Client: The target is a putative quinol monooxygenase from Pseudomonas: MSTTELENTQVHIIATLKAIAGEESRLAEMLSVLVSASRAEPGCIHYVLHVDTEHSGTFVIYEAWSSQAALDEHTTTAHFLSFVSAAESLCSEPTHLQTLKLIR

The starting design is a 92-residue minibinder: SDVKLMRVLVRITKELPPSPERRRALRNFAKKYREEGFPESFEEFFLDFLEEAGDFVDVDVLSEEELEELPPDVRKAVRKLRRKHRKARKAQ

The predicted pose of the binder on its target:
């Protein structure tokens, strides 16, 4: 499979998470665990955590998955499910997701 | 803490060989919570996970010291599961 064909099957995601006031450090710690475990998945190409420099309780994850099937597997993992379980008490709103396609 | 429990859960699932049975169990567990919602506490989530997916975790990676640091109900559930797994291996 050529590099261009592999990139066309990839799924890219921007996930934005906003902490409840006072839960910023706890959310960051839980996200760190999620990031480390997610990077170990065979279908994970990128999984990178950022904090918004102007909104200190806002975190952004850039994700790249080798295929839709790889992303689907991610959403059934123990680390994903455990994070989602904890997120209701840590986040002020639902996670915002943008699904993207790499074009260059 | 919830962070510590999440680290434990990740650790006991990390070394699992893939299998159709394990994949199906985790997908069924995920479907349950998409339909019914998650428990209010992470400790309850962890206990539910052990009940539903315990055949597919490796609880032998935890030392006795690590077990003693767990909340009492979680420690009891992990020790029960460890005994079950060790008995099953001897019966083979």
């Amino acid at each position: 499979m050529s590099t261009t064909e592999l990139e066309n099957t990839q799924v890219h995601i921007i996930a934005t998470l906003k902490a409840i006031a006072g839960e910023e450090s706890r959310l960051a710690e839980m996200l760190s665990v999620l990031v480390s475990a997610s990077r170990a998945e065979p279908g994970c190409i990128h999984y990178v955590l950022h904090v918004d420099t102007e909104h200190s309780g806002t975190f952004v994850i850039y994700e790249a998955w080798s295929s839709q099937a790889a992303l689907d597997e991610h959403t059934t993992t123990a680390h994903f499910l455990s994070f989602v379980s904890a997120a209701e008490s840590l986040c002020s709103e639902p996670t915002h997701l943008q699904t993207l396609k790499l074009i260059r | 803490s919830d962070v510590k429990l999440m680290r434990v859960l990740v650790r006991i699932t990390k070394e699992l060989p893939p299998s159709p049975e394990r994949r199906r169990a985790l997908r069924n567990f995920a479907k349950k919570y998409r339909e019914e919602g998650f428990p209010e506490s992470f400790e309850e989530f962890f206990l539910d996970f052990l009940e539903e997916a315990g055949d597919f975790v490796d609880v032998d990676v935890l030392s006795e010291e690590e077990l003693e640091e767990l909340p009492p109900d979680v420690r009891k559930a992990v020790r029960k599961l460890r005994r079950k797994h060790r008995k099953a291996r001897k019966a083979q």

Where does it sit?

Consultant: Three binder helices and a loop cover a largely helical site on the target. One part includes Glu29, Met30 and Val33, and the other runs from Glu73 to Ser85. All structures and binding outcomes here come from computation, not measurement. Each trial mutates the parent, meaning the best design so far.

Client: The first trial changes Ala30 to Tyr in binder helix 2, where alanine touches target Thr76 and Leu81. Would that be a step backward?

Consultant: Yes, predicted binding worsens. Tyrosine keeps only target Leu81. Binder Leu26 picks up Thr76, but binder Arg27 loses its salt bridge to target Glu73, and binder Phe29 leaves Leu81. The ring is probably too bulky here.

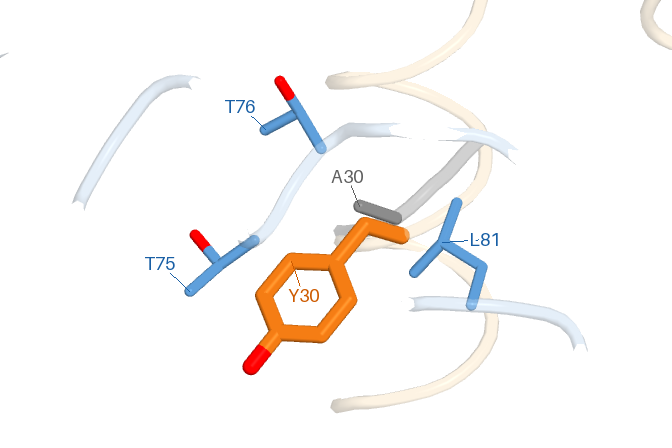
Ala30 to Tyr near target Thr76 and Leu81, with the old side chain gray, the new one orange and target residues blue. Here and below, any dashes link polar atoms that lie close in one sampled model; some don't hold up in repeat predictions, and the text doesn't count them.

Client: Met6 in binder helix 1 lies against target Met30, Val33, Leu34 and Phe83. Briefly: Met6 to Phe and binding?

Consultant: It improves it, by prediction, and becomes the parent. Phenylalanine gives up target Leu34 but adds Ser82 and Ala86, while binder Val3 reaches target Arg26. A broad, rigid ring likely fills this hydrophobic patch better than a flexible chain.

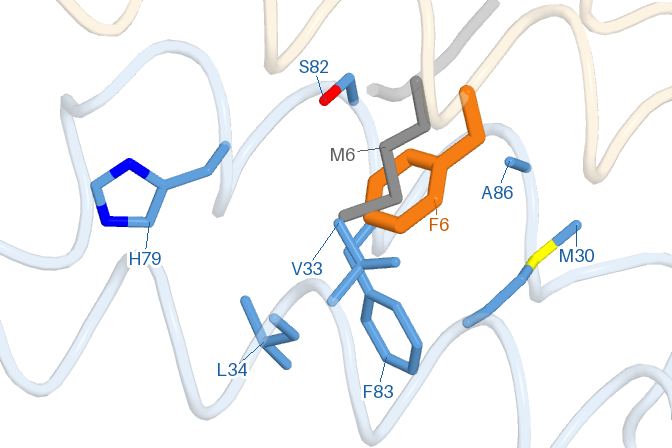
Met6 to Phe among target Met30, Val33, Ser82, Phe83 and Ala86.

Client: Phe45 in binder helix 3 covers target Leu81, Ser82 and Ser85. Tighter or looser after Phe45 to Asn?

Consultant: Far looser in the prediction, with no reliable bound arrangement. A small polar amide presumably cannot replace the ring's nonpolar surface.

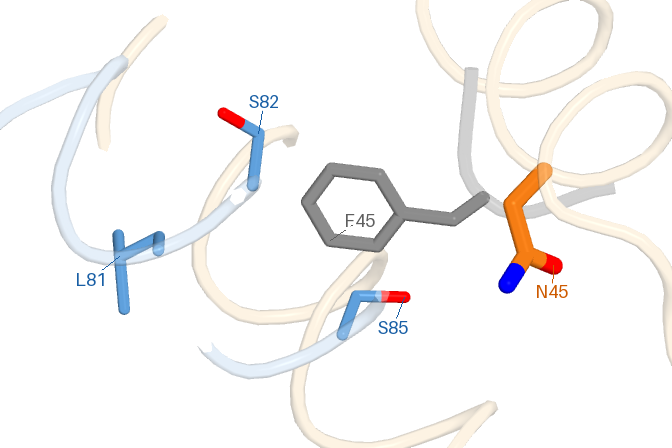
Phe45 to Asn beside target Leu81, Ser82 and Ser85.

Client: Next come Arg7 to Asn, Leu26 to Tyr, Arg34 to Ser and Phe42 to Asn. Arg7 touches target Val33, and Leu26 grazes Thr76, Ala78 and Leu81. Arg34 has no lasting contact, while Phe42 rests on target Ser82, Ser85 and Ala86. How should this rank against the parent?

Consultant: Far below it, with no convincing complex predicted. Losing the Phe42 ring is a plausible cause, but four simultaneous mutations leave that open.

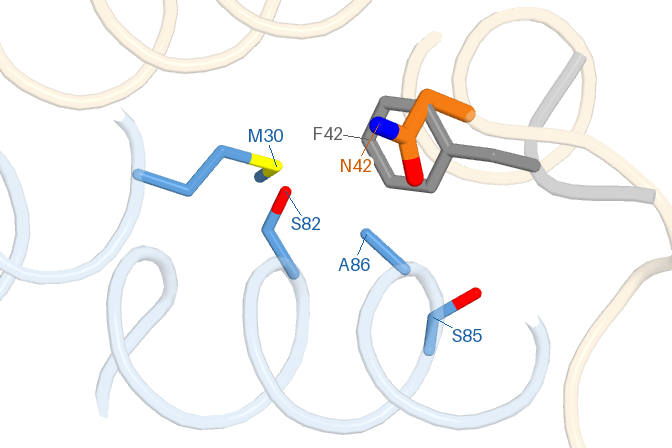
Phe42 to Asn near target Ser82, Ser85 and Ala86.

Client: In binder helix 2, Arg23 forms a salt bridge with target Glu73, and Tyr33 has no consistent contact. Assuming a variant with Arg23 to Tyr and Tyr33 to Leu were built, would it beat the parent?

Consultant: Most likely, by prediction, so both carry forward. Tyr23 lies against target Glu73, and binder Leu33 reaches target Leu81. Added nonpolar contact may outweigh the lost salt bridge, though neither mutation can be credited alone.

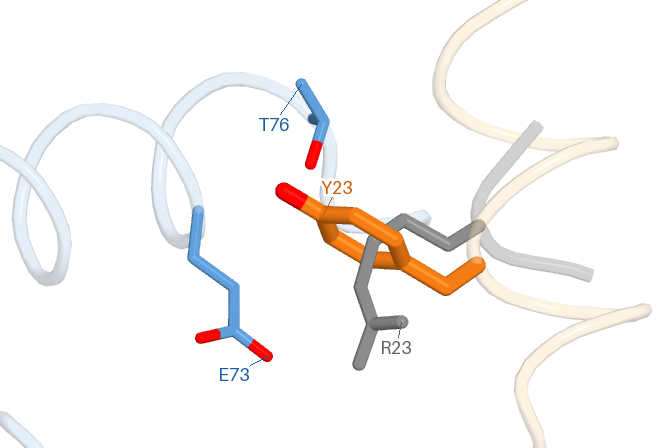
Arg23 to Tyr beside target Glu73 and Thr76.

Client: Now Asp2 to Ile, Asp48 to Glu, Ala53 to Leu and Val61 to Ala. Asp2 in helix 1 brushes target Met30, Ala86 and Ser89, and the others make no regular contact. A step backward?

Consultant: No, a predicted step forward, and all four join the parent. Ile2 settles on target Ala86, and binder Tyr23 gains a hydrogen bond to target Glu73. The other three still lack steady contacts. Replacing a charge beside nonpolar surface could explain the gain, but that mutation is not isolated.

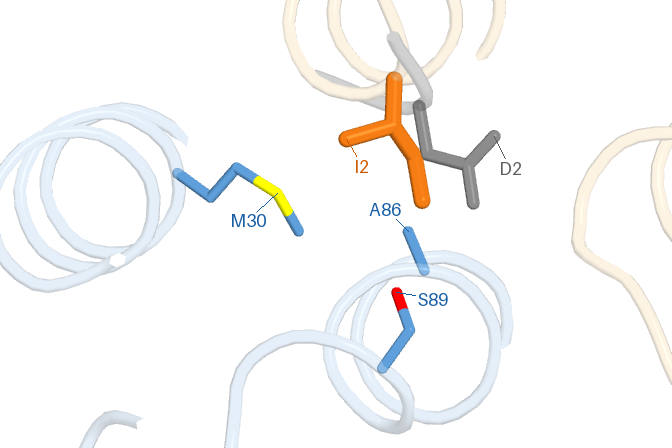
Asp2 to Ile near target Met30, Ala86 and Ser89.

Client: Take Arg7 to Met, Leu9 to Arg, Leu26 to Ile and Phe42 to Glu. On the target, Arg7 now pairs with Glu29 and touches Val33, Leu9 meets Ser82, Leu26 meets Thr76 and Thr77, and Phe42 covers Ser82, Ser85 and Ala86. Briefly, the effect on binding?

Consultant: The set is predicted to impair it. Met7 loses the salt bridge, and Ile26 keeps only target Thr77. Arg9 hydrogen-bonds to target Ser82, and Glu42 to Ser85 and the Ala86 backbone. However, binder Val10, Phe45 and Phe49 lose target His79, Leu81 and Ala78, respectively. The new polar bonds apparently do not repay the lost packing.

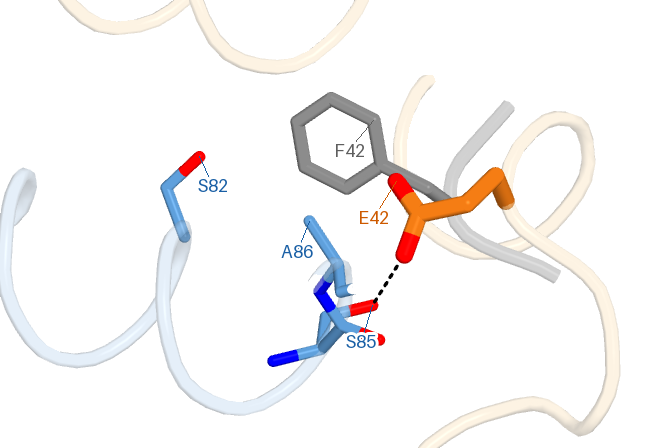
Phe42 to Glu beside target Ser82, Ser85 and Ala86.

Client: Tighter or looser after Leu26 to Ser alone, starting from those contacts with target Thr76 and Thr77?

Consultant: Neither, really, in the prediction, so the parent stays. Serine only skims target Thr76, and binder Tyr23 loses its hydrogen bond, while binder Phe29 gains target Leu81. The leucine's contacts seem dispensable or easily offset.

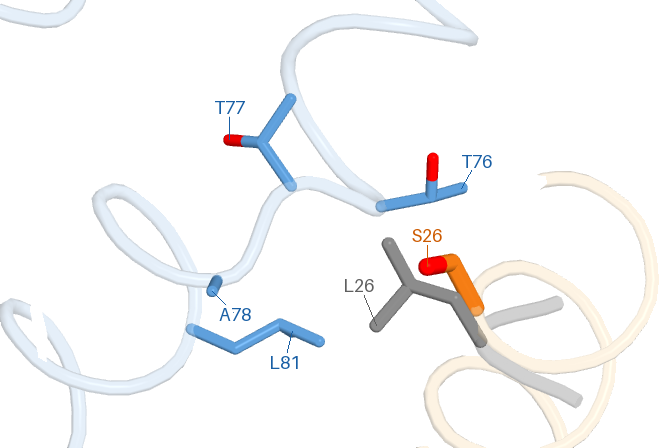
Leu26 to Ser near target Thr76 and Thr77.

Client: Val3 in binder helix 1 sits against target Arg26, Glu29 and Met30. Where does Val3 to Trp rank?

Consultant: Below the parent in predicted binding. Tryptophan keeps target Glu29 and Met30 but loses Arg26, and binder Arg7 slips off target Val33. The large ring may disturb how this helix sits.

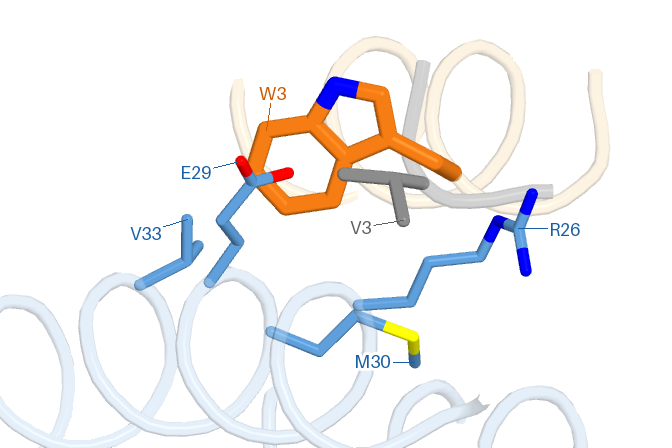
Val3 to Trp near target Arg26, Glu29, Met30 and Val33.

Client: Phe38, in a binder loop, touches target Leu81, Val84 and Ser85. If built, would Phe38 to Trp beat the parent?

Consultant: Probably not; they are predicted to be even, and phenylalanine stays. Tryptophan touches the same residues, suggesting room for a larger ring but no reward for it.

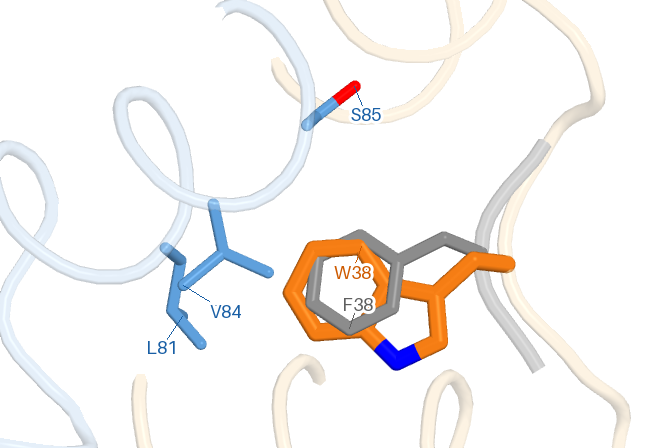
Phe38 to Trp against target Leu81, Val84 and Ser85.

Client: Consider Val3 to Phe, Leu26 to Ile, Phe38 to Val and Phe42 to Leu. On the target, Val3 meets Arg26, Glu29 and Met30, Leu26 meets Thr76 and Thr77, and the two rings span Leu81, Ser82 and Val84 through Ala86. Would this be a step backward?

Consultant: Yes, predicted binding worsens greatly, and no dependable placement emerges. All four replacements are hydrophobic, so shape probably matters too. Two rings are removed and one is added where tryptophan fared poorly, but the blame cannot be divided.

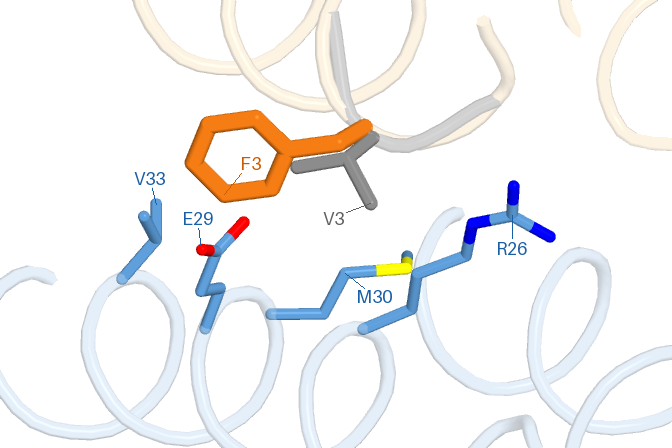
Val3 to Phe near target Arg26, Glu29 and Met30.

Client: Binder Phe6 contacts target Met30, Val33, Ser82, Phe83 and Ala86. Briefly: Phe6 to His and binding?

Consultant: It impairs it, according to the model. Histidine gains a hydrogen bond to target Ser82 but loses Ala86. A smaller, more polar ring seems a poorer match for this greasy patch.

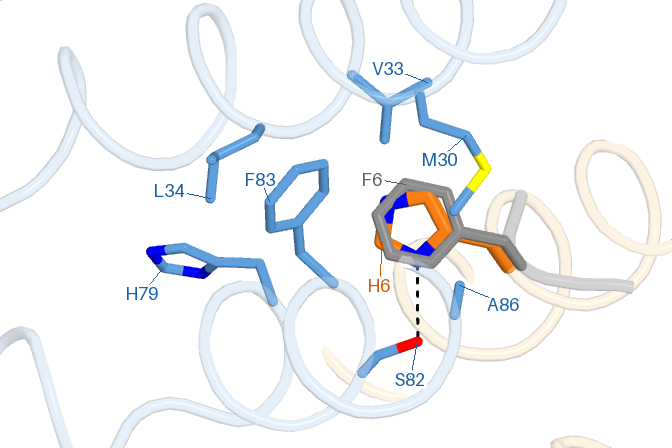
Phe6 to His among target Met30, Val33, Ser82, Phe83 and Ala86.

Client: Arg7 in binder helix 1 has its salt bridge to target Glu29 and touches Val33. Tighter or looser after Arg7 to Ile?

Consultant: Neither, as modelled, and the parent is retained. Isoleucine hardly reaches either residue, and binder Tyr23 loses its hydrogen bond. The salt bridge seems to contribute little, perhaps because water competes for the charges.

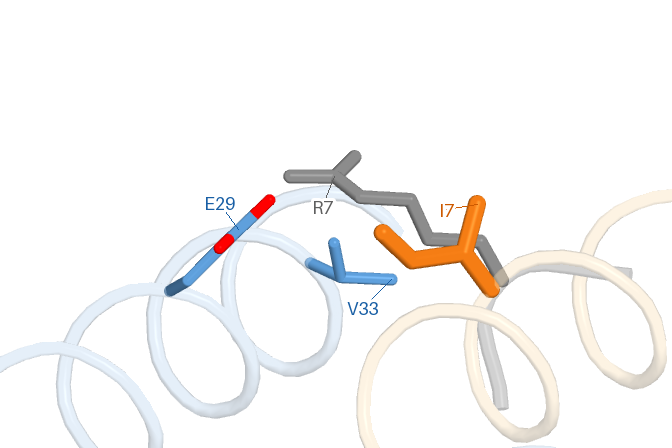
Arg7 to Ile beside target Glu29 and Val33.

Client: Val10 in binder helix 1 touches target Val33 and His79, while Phe42 covers Ser82, Ser85 and Ala86. How does Val10 to Thr with Phe42 to Arg rank?

Consultant: Far below the parent, with no trustworthy complex predicted. Both put polar groups where nonpolar side chains meet the target, and either or both could be responsible.

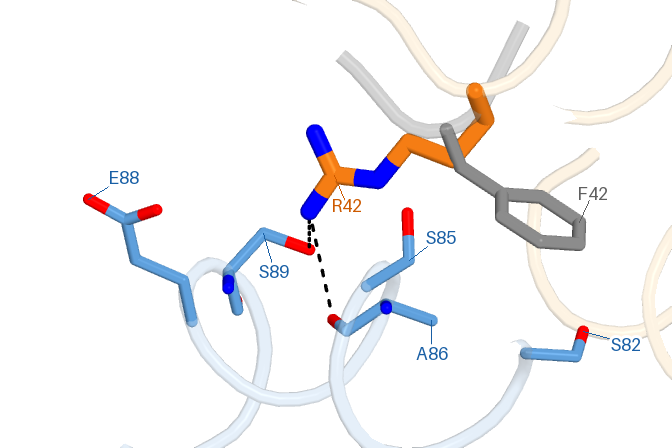
Phe42 to Arg near target Ser82, Ser85 and Ala86.

Client: Suppose we pair Phe6 to Met with Phe42 to Tyr. Both rings touch target Ser82 and Ala86, with Phe6 also on Met30, Val33 and Phe83, and Phe42 on Ser85. Would that beat the parent?

Consultant: Probably not; it is predicted to fall short. Met6 regains target Leu34 but loses Ser82 and Ala86. Tyr42 keeps its position's contacts and adds a hydrogen bond to target Ser82. The earlier comparison at position 6 makes methionine a likely cause, leaving tyrosine's own effect uncertain.

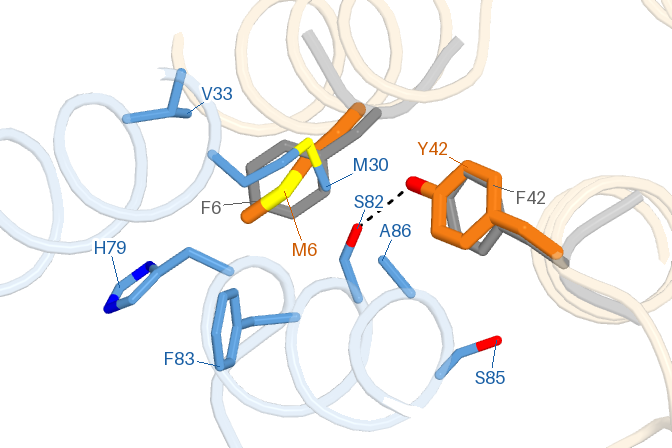
Phe6 to Met and Phe42 to Tyr near target Met30, Val33, Ser82, Phe83, Ser85 and Ala86.

Client: And Leu9 to Lys with Phe42 to Tyr? Both old residues touch target Ser82, and Phe42 also meets Ser85 and Ala86. A step backward?

Consultant: Yes, a large one in the prediction, with no well-defined binding position. Tyr42 allowed a complex in the previous trial, so I suspect Lys9 or the combination. Charge alone is an incomplete explanation, since the Arg9 variant still forms a modelled complex.

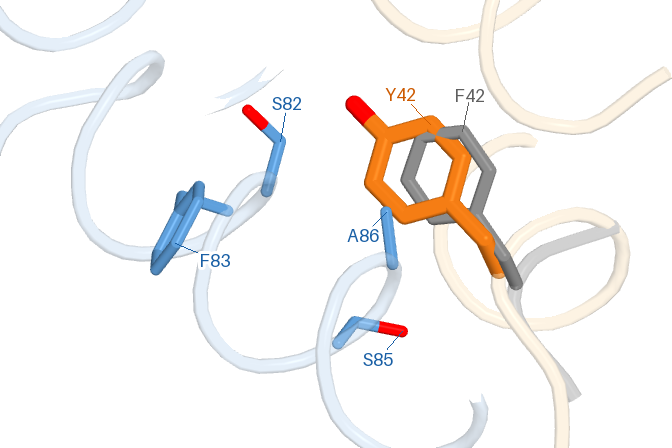
Phe42 to Tyr near target Ser82, Ser85 and Ala86, with the variant laid onto the parent's pose.

Client: Back to binder Arg7, which pairs with target Glu29 and touches Val33. Briefly: Arg7 to Glu and binding?

Consultant: Essentially no predicted effect, so arginine stays. Glutamate keeps target Val33 and loses the salt bridge. Tolerating even a reversed charge reinforces the inference that this pairing matters little.

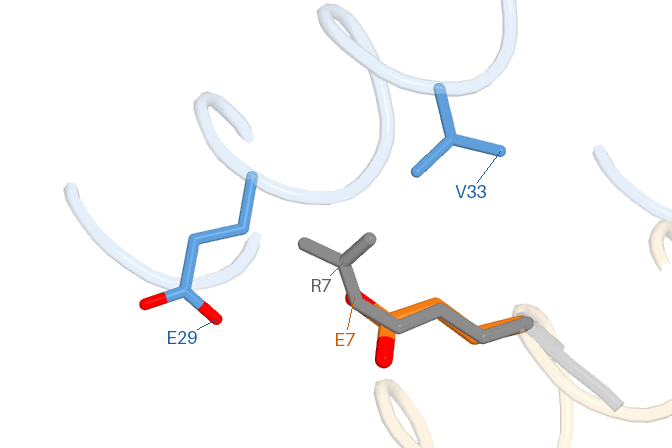
Arg7 to Glu beside target Glu29 and Val33.

Client: Tighter or looser after Phe45 to Met, where the ring covers target Leu81, Ser82 and Ser85?

Consultant: Much looser, by prediction. Methionine loses target Ser82, while binder Phe6 loses target Ala86 and binder Ala30 loses target Thr76. With asparagine also faring badly, the ring's size and shape probably help seat the wider interface.

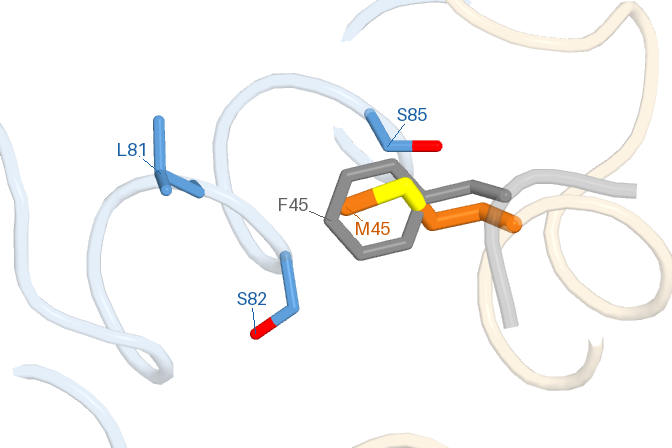
Phe45 to Met beside target Leu81, Ser82 and Ser85.

Client: Which design is best overall?

Consultant: The one from the sixth trial, predicted to bind far better than the start, with a confidently modelled interface. It carries Asp2 to Ile, Met6 to Phe, Arg23 to Tyr, Tyr33 to Leu, Asp48 to Glu, Ala53 to Leu and Val61 to Ala.

Its sequence is: SIVKLFRVLVRITKELPPSPERYRALRNFAKKLREEGFPESFEEFFLEFLEELGDFVDVDALSEEELEELPPDVRKAVRKLRRKHRKARKAQ

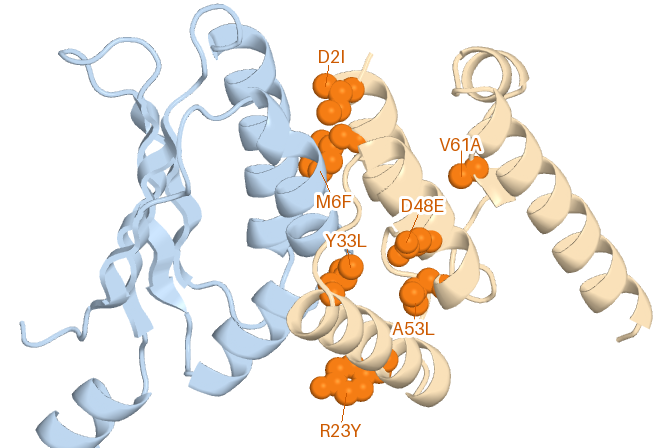
The final complex, with the target pale blue, the binder pale orange and side chains that differ from the start as orange spheres.

Client: What does this target want from a binder?

Consultant: The predictions favor well-fitted nonpolar packing. The clearest cases are binder Phe6, against target Met30, Val33 and Phe83, and binder Phe45, across target Leu81, Ser82 and Ser85. They also favor keeping binder Leu9, Val10 and Phe42, though these only change alongside other mutations. Binder Ile2, Tyr23 and Leu33 arrive in improved combinations, meeting target Ala86, Glu73 and Leu81, respectively.

Elsewhere on the binder, position 38 accepts phenylalanine or tryptophan, position 26 tolerates serine, and position 7 tolerates either charge or isoleucine. The predictions argue against large rings at binder positions 3 and 30, against replacing the central phenylalanines with flexible or polar side chains, and against giving up packing to gain hydrogen bonds.